# Editing a minibinder against the phosphatase NudJ

A tyrosine in a loop near the end of the target chain offers a binder both an aromatic ring and a polar tip. It belongs to NudJ, a phosphatase from Paenibacillus solanacearum, and the starting design is a 92-residue minibinder.

Target sequence: MQHGYIVVASVSIIQYGKMLIIKETKAPVANQWNFPGGRVERGEDITDAACREVREETGYEINLTGTTGVYPFAATGNAQVLLFHFTAEIAPESRRLHDYEMSEYKWVPASELLLLNKYNLRGEAVIRRITENLIGGRIYPLAFFNRPSVT

Starting binder: SKEEELRRLIAEFLDAAIKVLNFVNKMPEDDEDGKRIMEIVGKMFWAVLAGAEPVSEETLEELERLGEKHGNPNMKRAVDAYRKIMKLLAEM

Nothing here is measured: the structures and all effects on binding are computed predictions.

The binder's first helix touches that tyrosine, Tyr140, and the target's Phe144, Phe84 and Ile46. Its second helix meets the target's Tyr5, Val70 and Pro72. Each candidate is made from the best design so far, the current lead, and compared with it. All edits are to the binder.

## Ile10 to Met, Pro28 to Thr and Asp31 to Tyr

Do these edits weaken or strengthen the binder's grip?

Prediction: They weaken it, and are dropped.

In the first helix, Met10 rests against the target's Tyr140 as isoleucine does. Loop positions 28 and 31 lose their faint contact with the target's His3, and the binder's Val24 and Met38 also stop packing against it. A looser hold on this histidine may be the cost, though no single edit can be blamed.

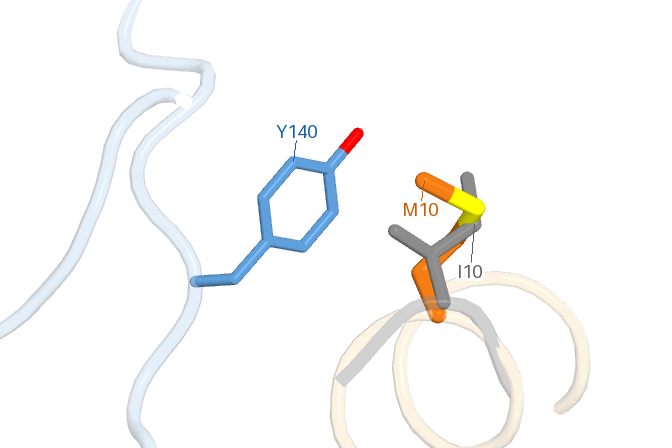
Ile10 to Met beside Tyr140, with the old side chain gray, the new one orange and the target's residues blue. These views use one predicted model apiece and draw its polar contacts as dashes; the text counts only contacts that most of the models share.

## Leu21 to Asn, Pro28 to Arg and Glu29 to Arg

Would ordering this candidate give a better binder?

Prediction: No, a far worse one, so the lead stays.

The candidate has no reliable modelled placement on the target. In the lead, Leu21 of the first helix lies against the target's Ile46 and Phe84, a greasy patch that probably suits polar asparagine poorly. The two arginines also add positive charge to the loop beside the target's His3, so the cause cannot be isolated.

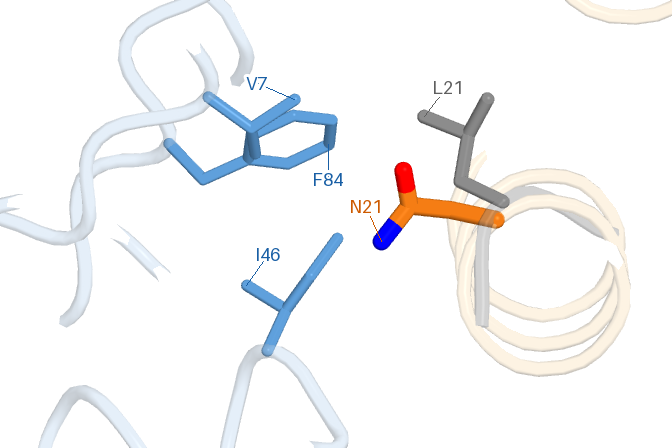
Leu21 to Asn near the target's Val7, Ile46 and Phe84, with the candidate overlaid on the lead's pose.

## Glu39 to Leu

How does this edit affect the bound state?

Prediction: It is essentially unaltered, and Glu39 stays.

Both side chains only graze the target's Tyr5 from the second helix, probably too lightly for a hydrophobic replacement to matter.

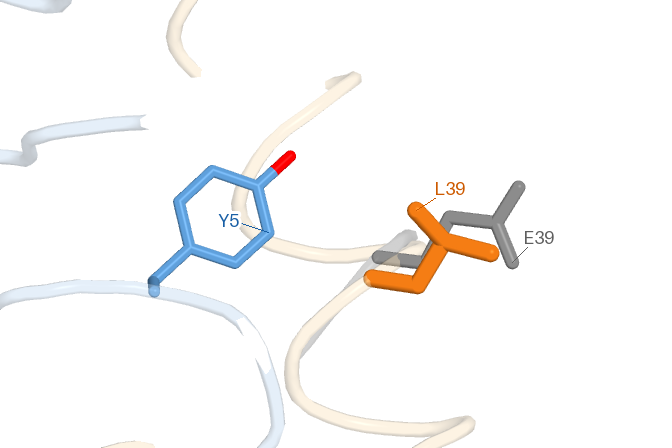
Glu39 to Leu near the target's Tyr5.

## Glu29 to Thr

Would this edit be a gain or a loss for binding?

Prediction: Neither, and it is not kept.

This loop position trades a hydrogen bond from its backbone to the target's His3 for packing against the target's Arg42. Elsewhere, the binder's Asp15 gains the target's Phe145, while its Ile18 loses the target's Phe144. These exchanges may roughly cancel.

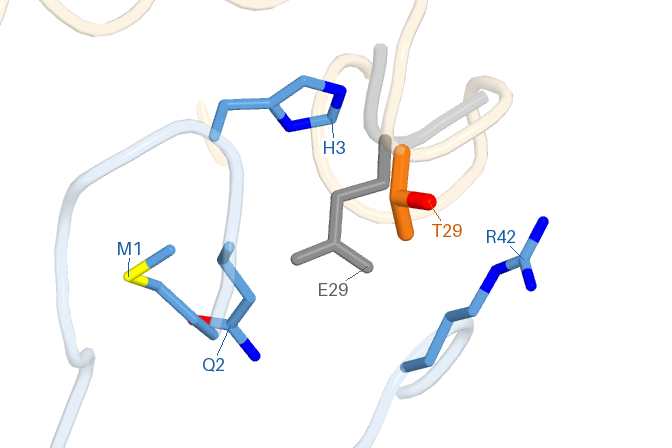
Glu29 to Thr among the target's Met1, Gln2, His3 and Arg42.

## Lys19 to Arg

Does this edit improve binding, or is it a liability?

Prediction: It improves binding, and the candidate becomes the current lead.

From the first helix, lysine only brushes the target's Phe144, whereas arginine packs against it. The binder's Asp15 also gains a hydrogen bond to the backbone of the target's Ala143. Arginine's broad, flat guanidinium group suits aromatic rings, which plausibly explains the benefit.

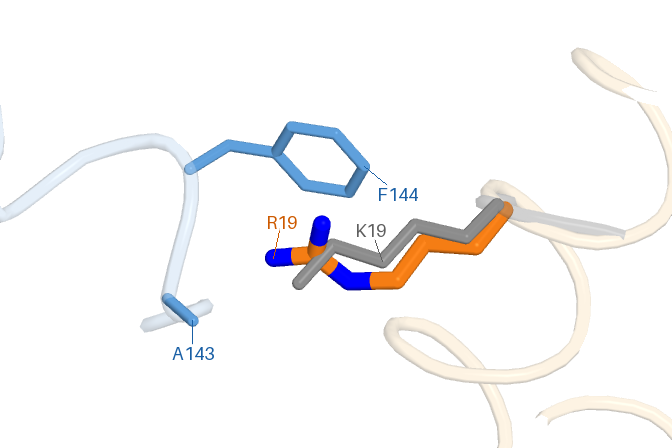
Lys19 to Arg beside the target's Ala143 and Phe144.

## Trp46 to Phe

Should this edit go into an affinity-maturation round?

Prediction: No, it seems to undermine binding and is left out.

Tryptophan in the second helix contacts the target's Pro72 and Phe73. Phenylalanine keeps Pro72 but exchanges Phe73 for the target's Tyr5 and Leu82. Far away, the binder's Arg7 loses hydrogen bonds to the backbone of the target's Gly137 and Ile139, so the smaller ring may shift how the whole binder sits.

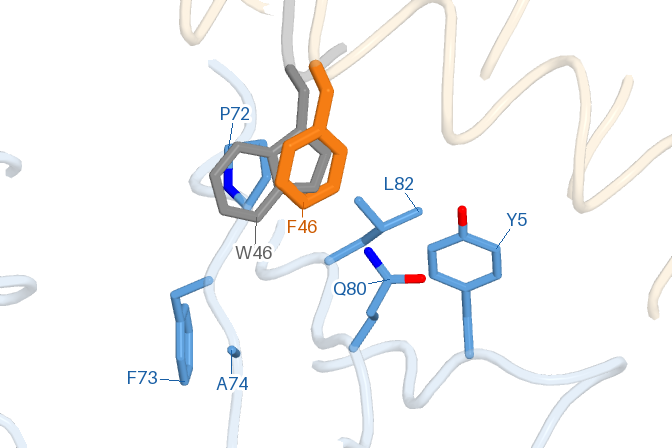
Trp46 to Phe among the target's Tyr5, Pro72, Phe73 and Leu82.

## Met27 to Arg

Does this edit weaken or strengthen the grip?

Prediction: It weakens it, so Met27 stays.

Either residue hydrogen-bonds to the target's Arg42 through its own loop backbone. The contacts therefore do not explain the result, though extra positive charge near that arginine could be unfavorable.

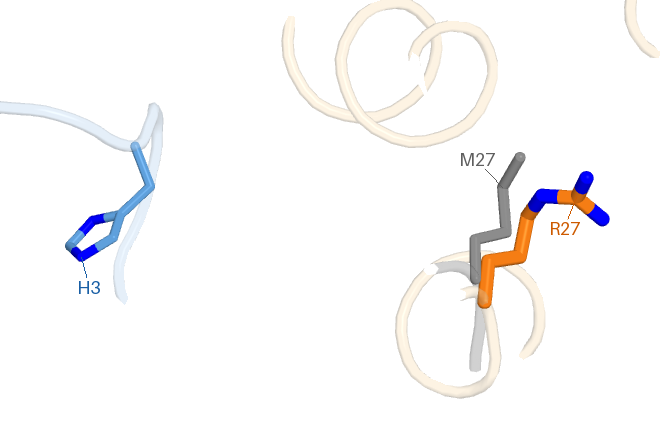
Met27 to Arg near the target's His3.

## Leu14 to Ala, Asn22 to Lys and Glu29 to Phe

Would ordering this combination give a better binder?

Prediction: No, a far worse one, and it is discarded.

No dependable bound arrangement emerges. In the lead's first helix, Leu14 contacts the target's Gly69 and Tyr140, while Asn22 touches the target's Asp45 and hydrogen-bonds to the backbone of its Ile46. Alanine removes hydrophobic bulk, and lysine cannot copy asparagine's short amide. Either could matter, as could phenylalanine at loop position 29, where the lead's backbone bonds to the target's His3.

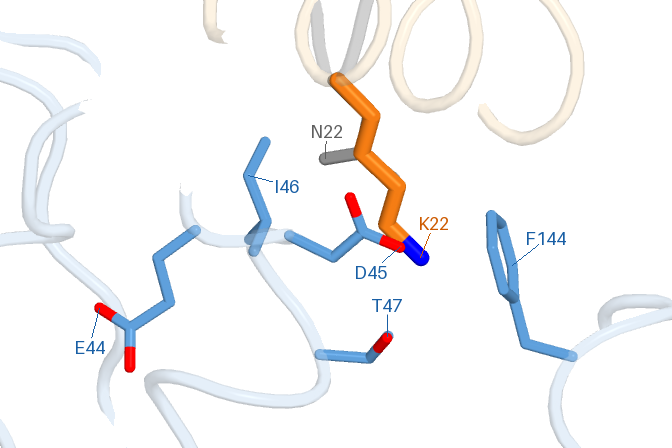
Asn22 to Lys near the target's Asp45 and Ile46, with the candidate overlaid on the lead's pose.

## Trp46 to Lys

What is this edit's impact on the bound state?

Prediction: The bound state is stabilised, making this the current lead.

Lysine keeps contact with the target's Pro72 but gives up Phe73, and the binder's Ala11 loses the target's Tyr140. These losses do not explain a gain. Since phenylalanine fares worse than tryptophan and lysine better, shrinking the residue is not enough in itself. A flexible chain with a polar tip may suit this spot better than a rigid ring.

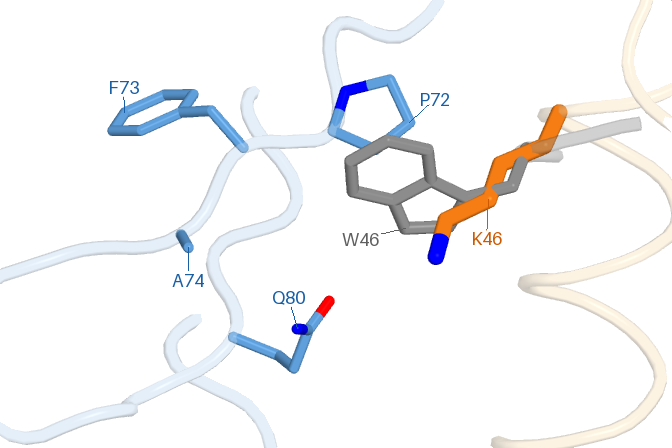
Trp46 to Lys near the target's Pro72, Phe73 and Gln80.

## Arg7 to Tyr, Ile10 to Ala and Glu29 to Asn

Would these edits be a gain or a loss for binding?

Prediction: A large loss, so none is kept.

Positions 7 and 10 still touch the target's Tyr140, although alanine offers less surface. The hydrogen bond from position 7 moves from the backbone of the target's Gly137 to that of Ile139, and Asn29 adds a bond to the target's His3 backbone.

Along the first helix, Asp15 loses its bond to the target's Ala143, and both Asp15 and Ile18 lose the target's Phe144. New contacts form from Ala11 to that ring, and from Asp15 and Arg19 to the target's Phe145. This rearrangement may be costly, but it cannot be assigned to one edit.

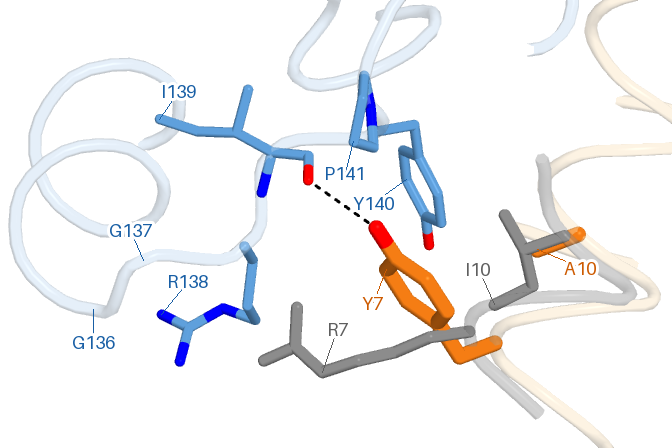
Arg7 to Tyr and Ile10 to Ala beside the target's Gly137, Ile139 and Tyr140.

## Lys26 to Arg

Does this edit help binding, or is it a liability?

Prediction: Neither; it is neutral, and Lys26 stays.

At the end of the first helix, both residues touch the target's Gly43 and form a salt bridge with its Asp45. Arginine adds a hydrogen bond to the Gly43 backbone, but the shared positive charge may already do the useful work.

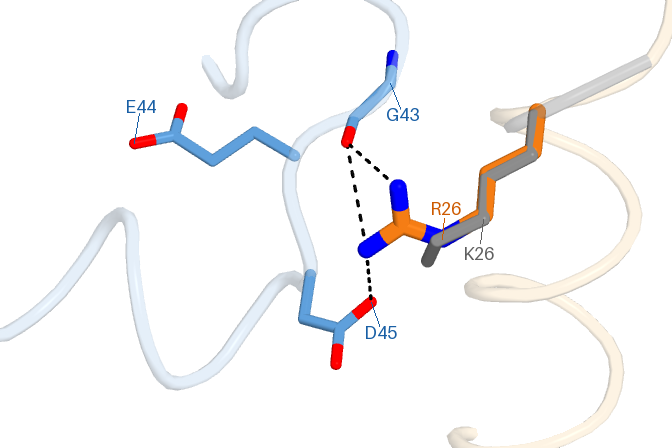
Lys26 to Arg beside the target's Gly43, Glu44 and Asp45.

## Lys35 to Gln

Should this edit go into an affinity-maturation round?

Prediction: It is optional, as binding seems unaffected; the lead stays.

Glutamine packs against the target's His3 from the second helix just as lysine does, and the binder's Met38 picks up the target's Gln2. The contact apparently needs no positive charge.

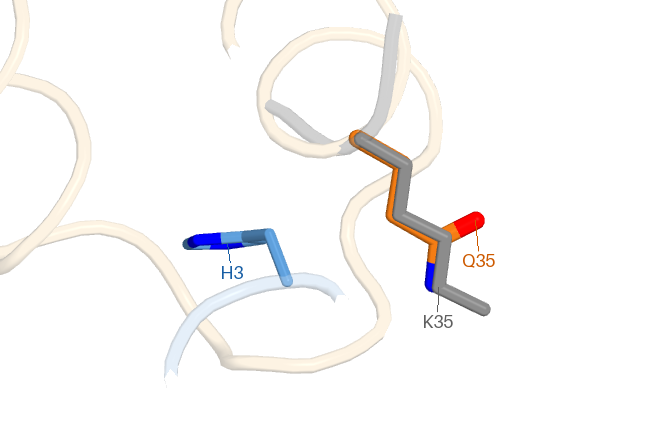
Lys35 to Gln beside the target's His3.

## Asp15 to Glu

Does this edit weaken or strengthen the grip?

Prediction: Neither, the grip is essentially unchanged, and Asp15 stays.

Both acids touch the target's Leu142, Ala143 and Phe144 and hydrogen-bond to the Ala143 backbone, suggesting room for either length. The binder's Asn25 gains a bond to the target's Gln2 without evident benefit.

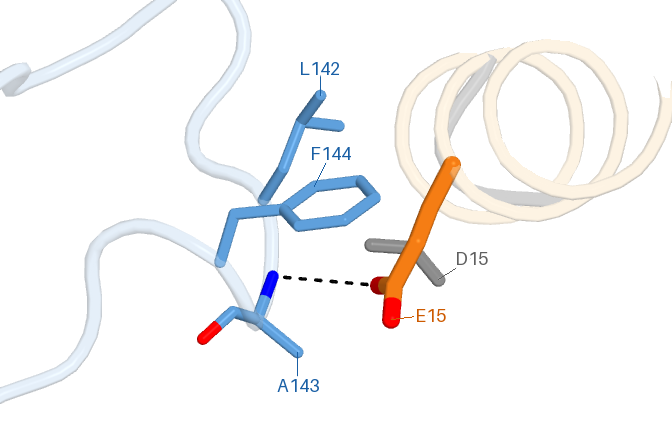
Asp15 to Glu beside the target's Leu142, Ala143 and Phe144.

## Gly42 to Ala, Phe45 to Leu and Leu49 to Phe

Would ordering this candidate give a better binder?

Prediction: Yes, a better binder, and it becomes the current lead.

All three edits lie in the second helix. Ala42 reaches the target's Tyr5, where glycine makes no lasting contact. Leu45 retains the target's Val70 and Phe84, and Phe49 retains its Gly69 and Val70. The binder's Ala11, Ile18 and Ala50 also gain the target's Pro141, Phe86 and Pro72, respectively.

Redistributing hydrophobic bulk may fit the target's strands more closely, and alanine generally favors a helix more than glycine does. The credit belongs to the set.

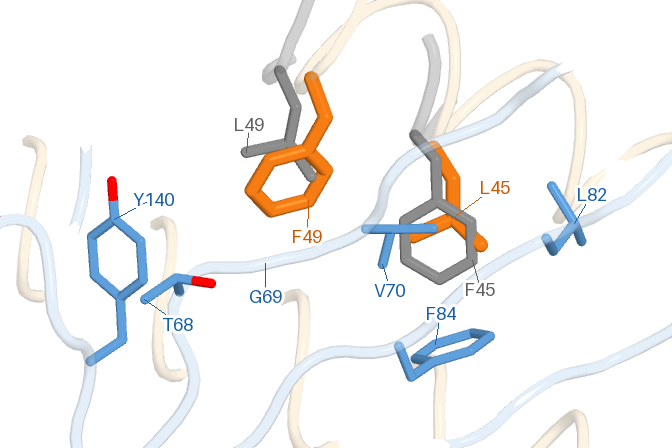
Leu49 to Phe and Phe45 to Leu against the target's Gly69, Val70 and Phe84.

## Lys35 to Glu

How does this edit affect the bound state?

Prediction: It is essentially unaltered, so Lys35 stays.

Glutamate still packs against the target's His3. The binder's Val24 loses its contacts with that histidine, and its Glu29 stops packing on the target's Gln2, to which Asn25 gains a hydrogen bond. Together with the glutamine result, this suggests that charge matters little here.

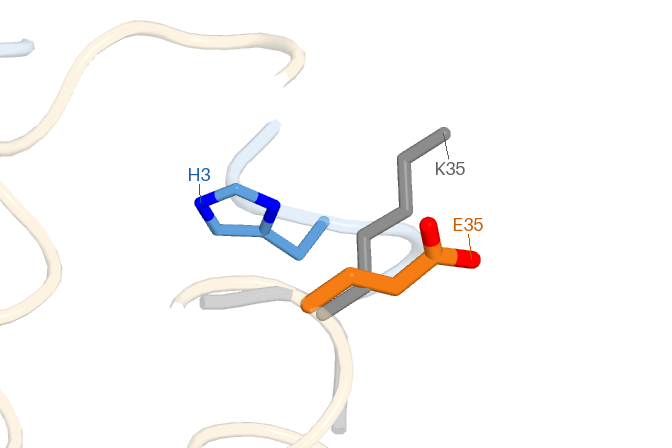
Lys35 to Glu beside the target's His3.

## The final design

The best design overall carries Lys19 to Arg, Gly42 to Ala, Phe45 to Leu, Trp46 to Lys and Leu49 to Phe. It is predicted to bind far better than the start, with a confidently modelled interface.

Final binder: SKEEELRRLIAEFLDAAIRVLNFVNKMPEDDEDGKRIMEIVAKMLKAVFAGAEPVSEETLEELERLGEKHGNPNMKRAVDAYRKIMKLLAEM

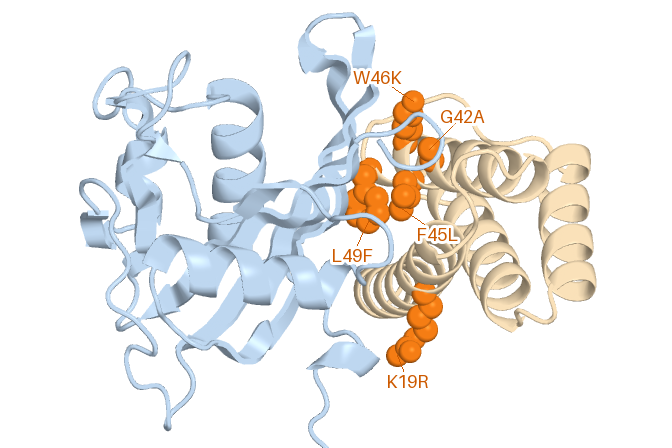
The final complex, with the target pale blue, the binder pale orange and the side chains that differ from the start as orange spheres.

## What this target wants from a binder

The predictions favor a hydrophobic face on the first helix: Ile10 and Leu14 against the target's Tyr140, and Ile18 and Leu21 against its Ile46 and Phe84. On the second helix, they favor Ala42, Leu45 and Phe49 together, covering the target's Tyr5, Val70 and Phe84.

At the edges, they favor arginine at binder position 19, against the target's Phe144. They prefer lysine to either aromatic tried at position 46; in the final model it touches the target's Pro72 and hydrogen-bonds to its Gln80. The binder's Arg7, Asn22 and Asn25 bond to the target's backbone, though none is tested alone.

Either acid serves at binder position 15, and lysine or arginine at 26, opposite the target's Asp45. Positions 35 and 39 tolerate the replacements tried, as does 29 with threonine.

The predictions argue against arginine at binder position 27 and phenylalanine at 46. They also caution against shrinking Ile10 or Leu14 or making Leu21 polar, although those large losses all come from combined edits.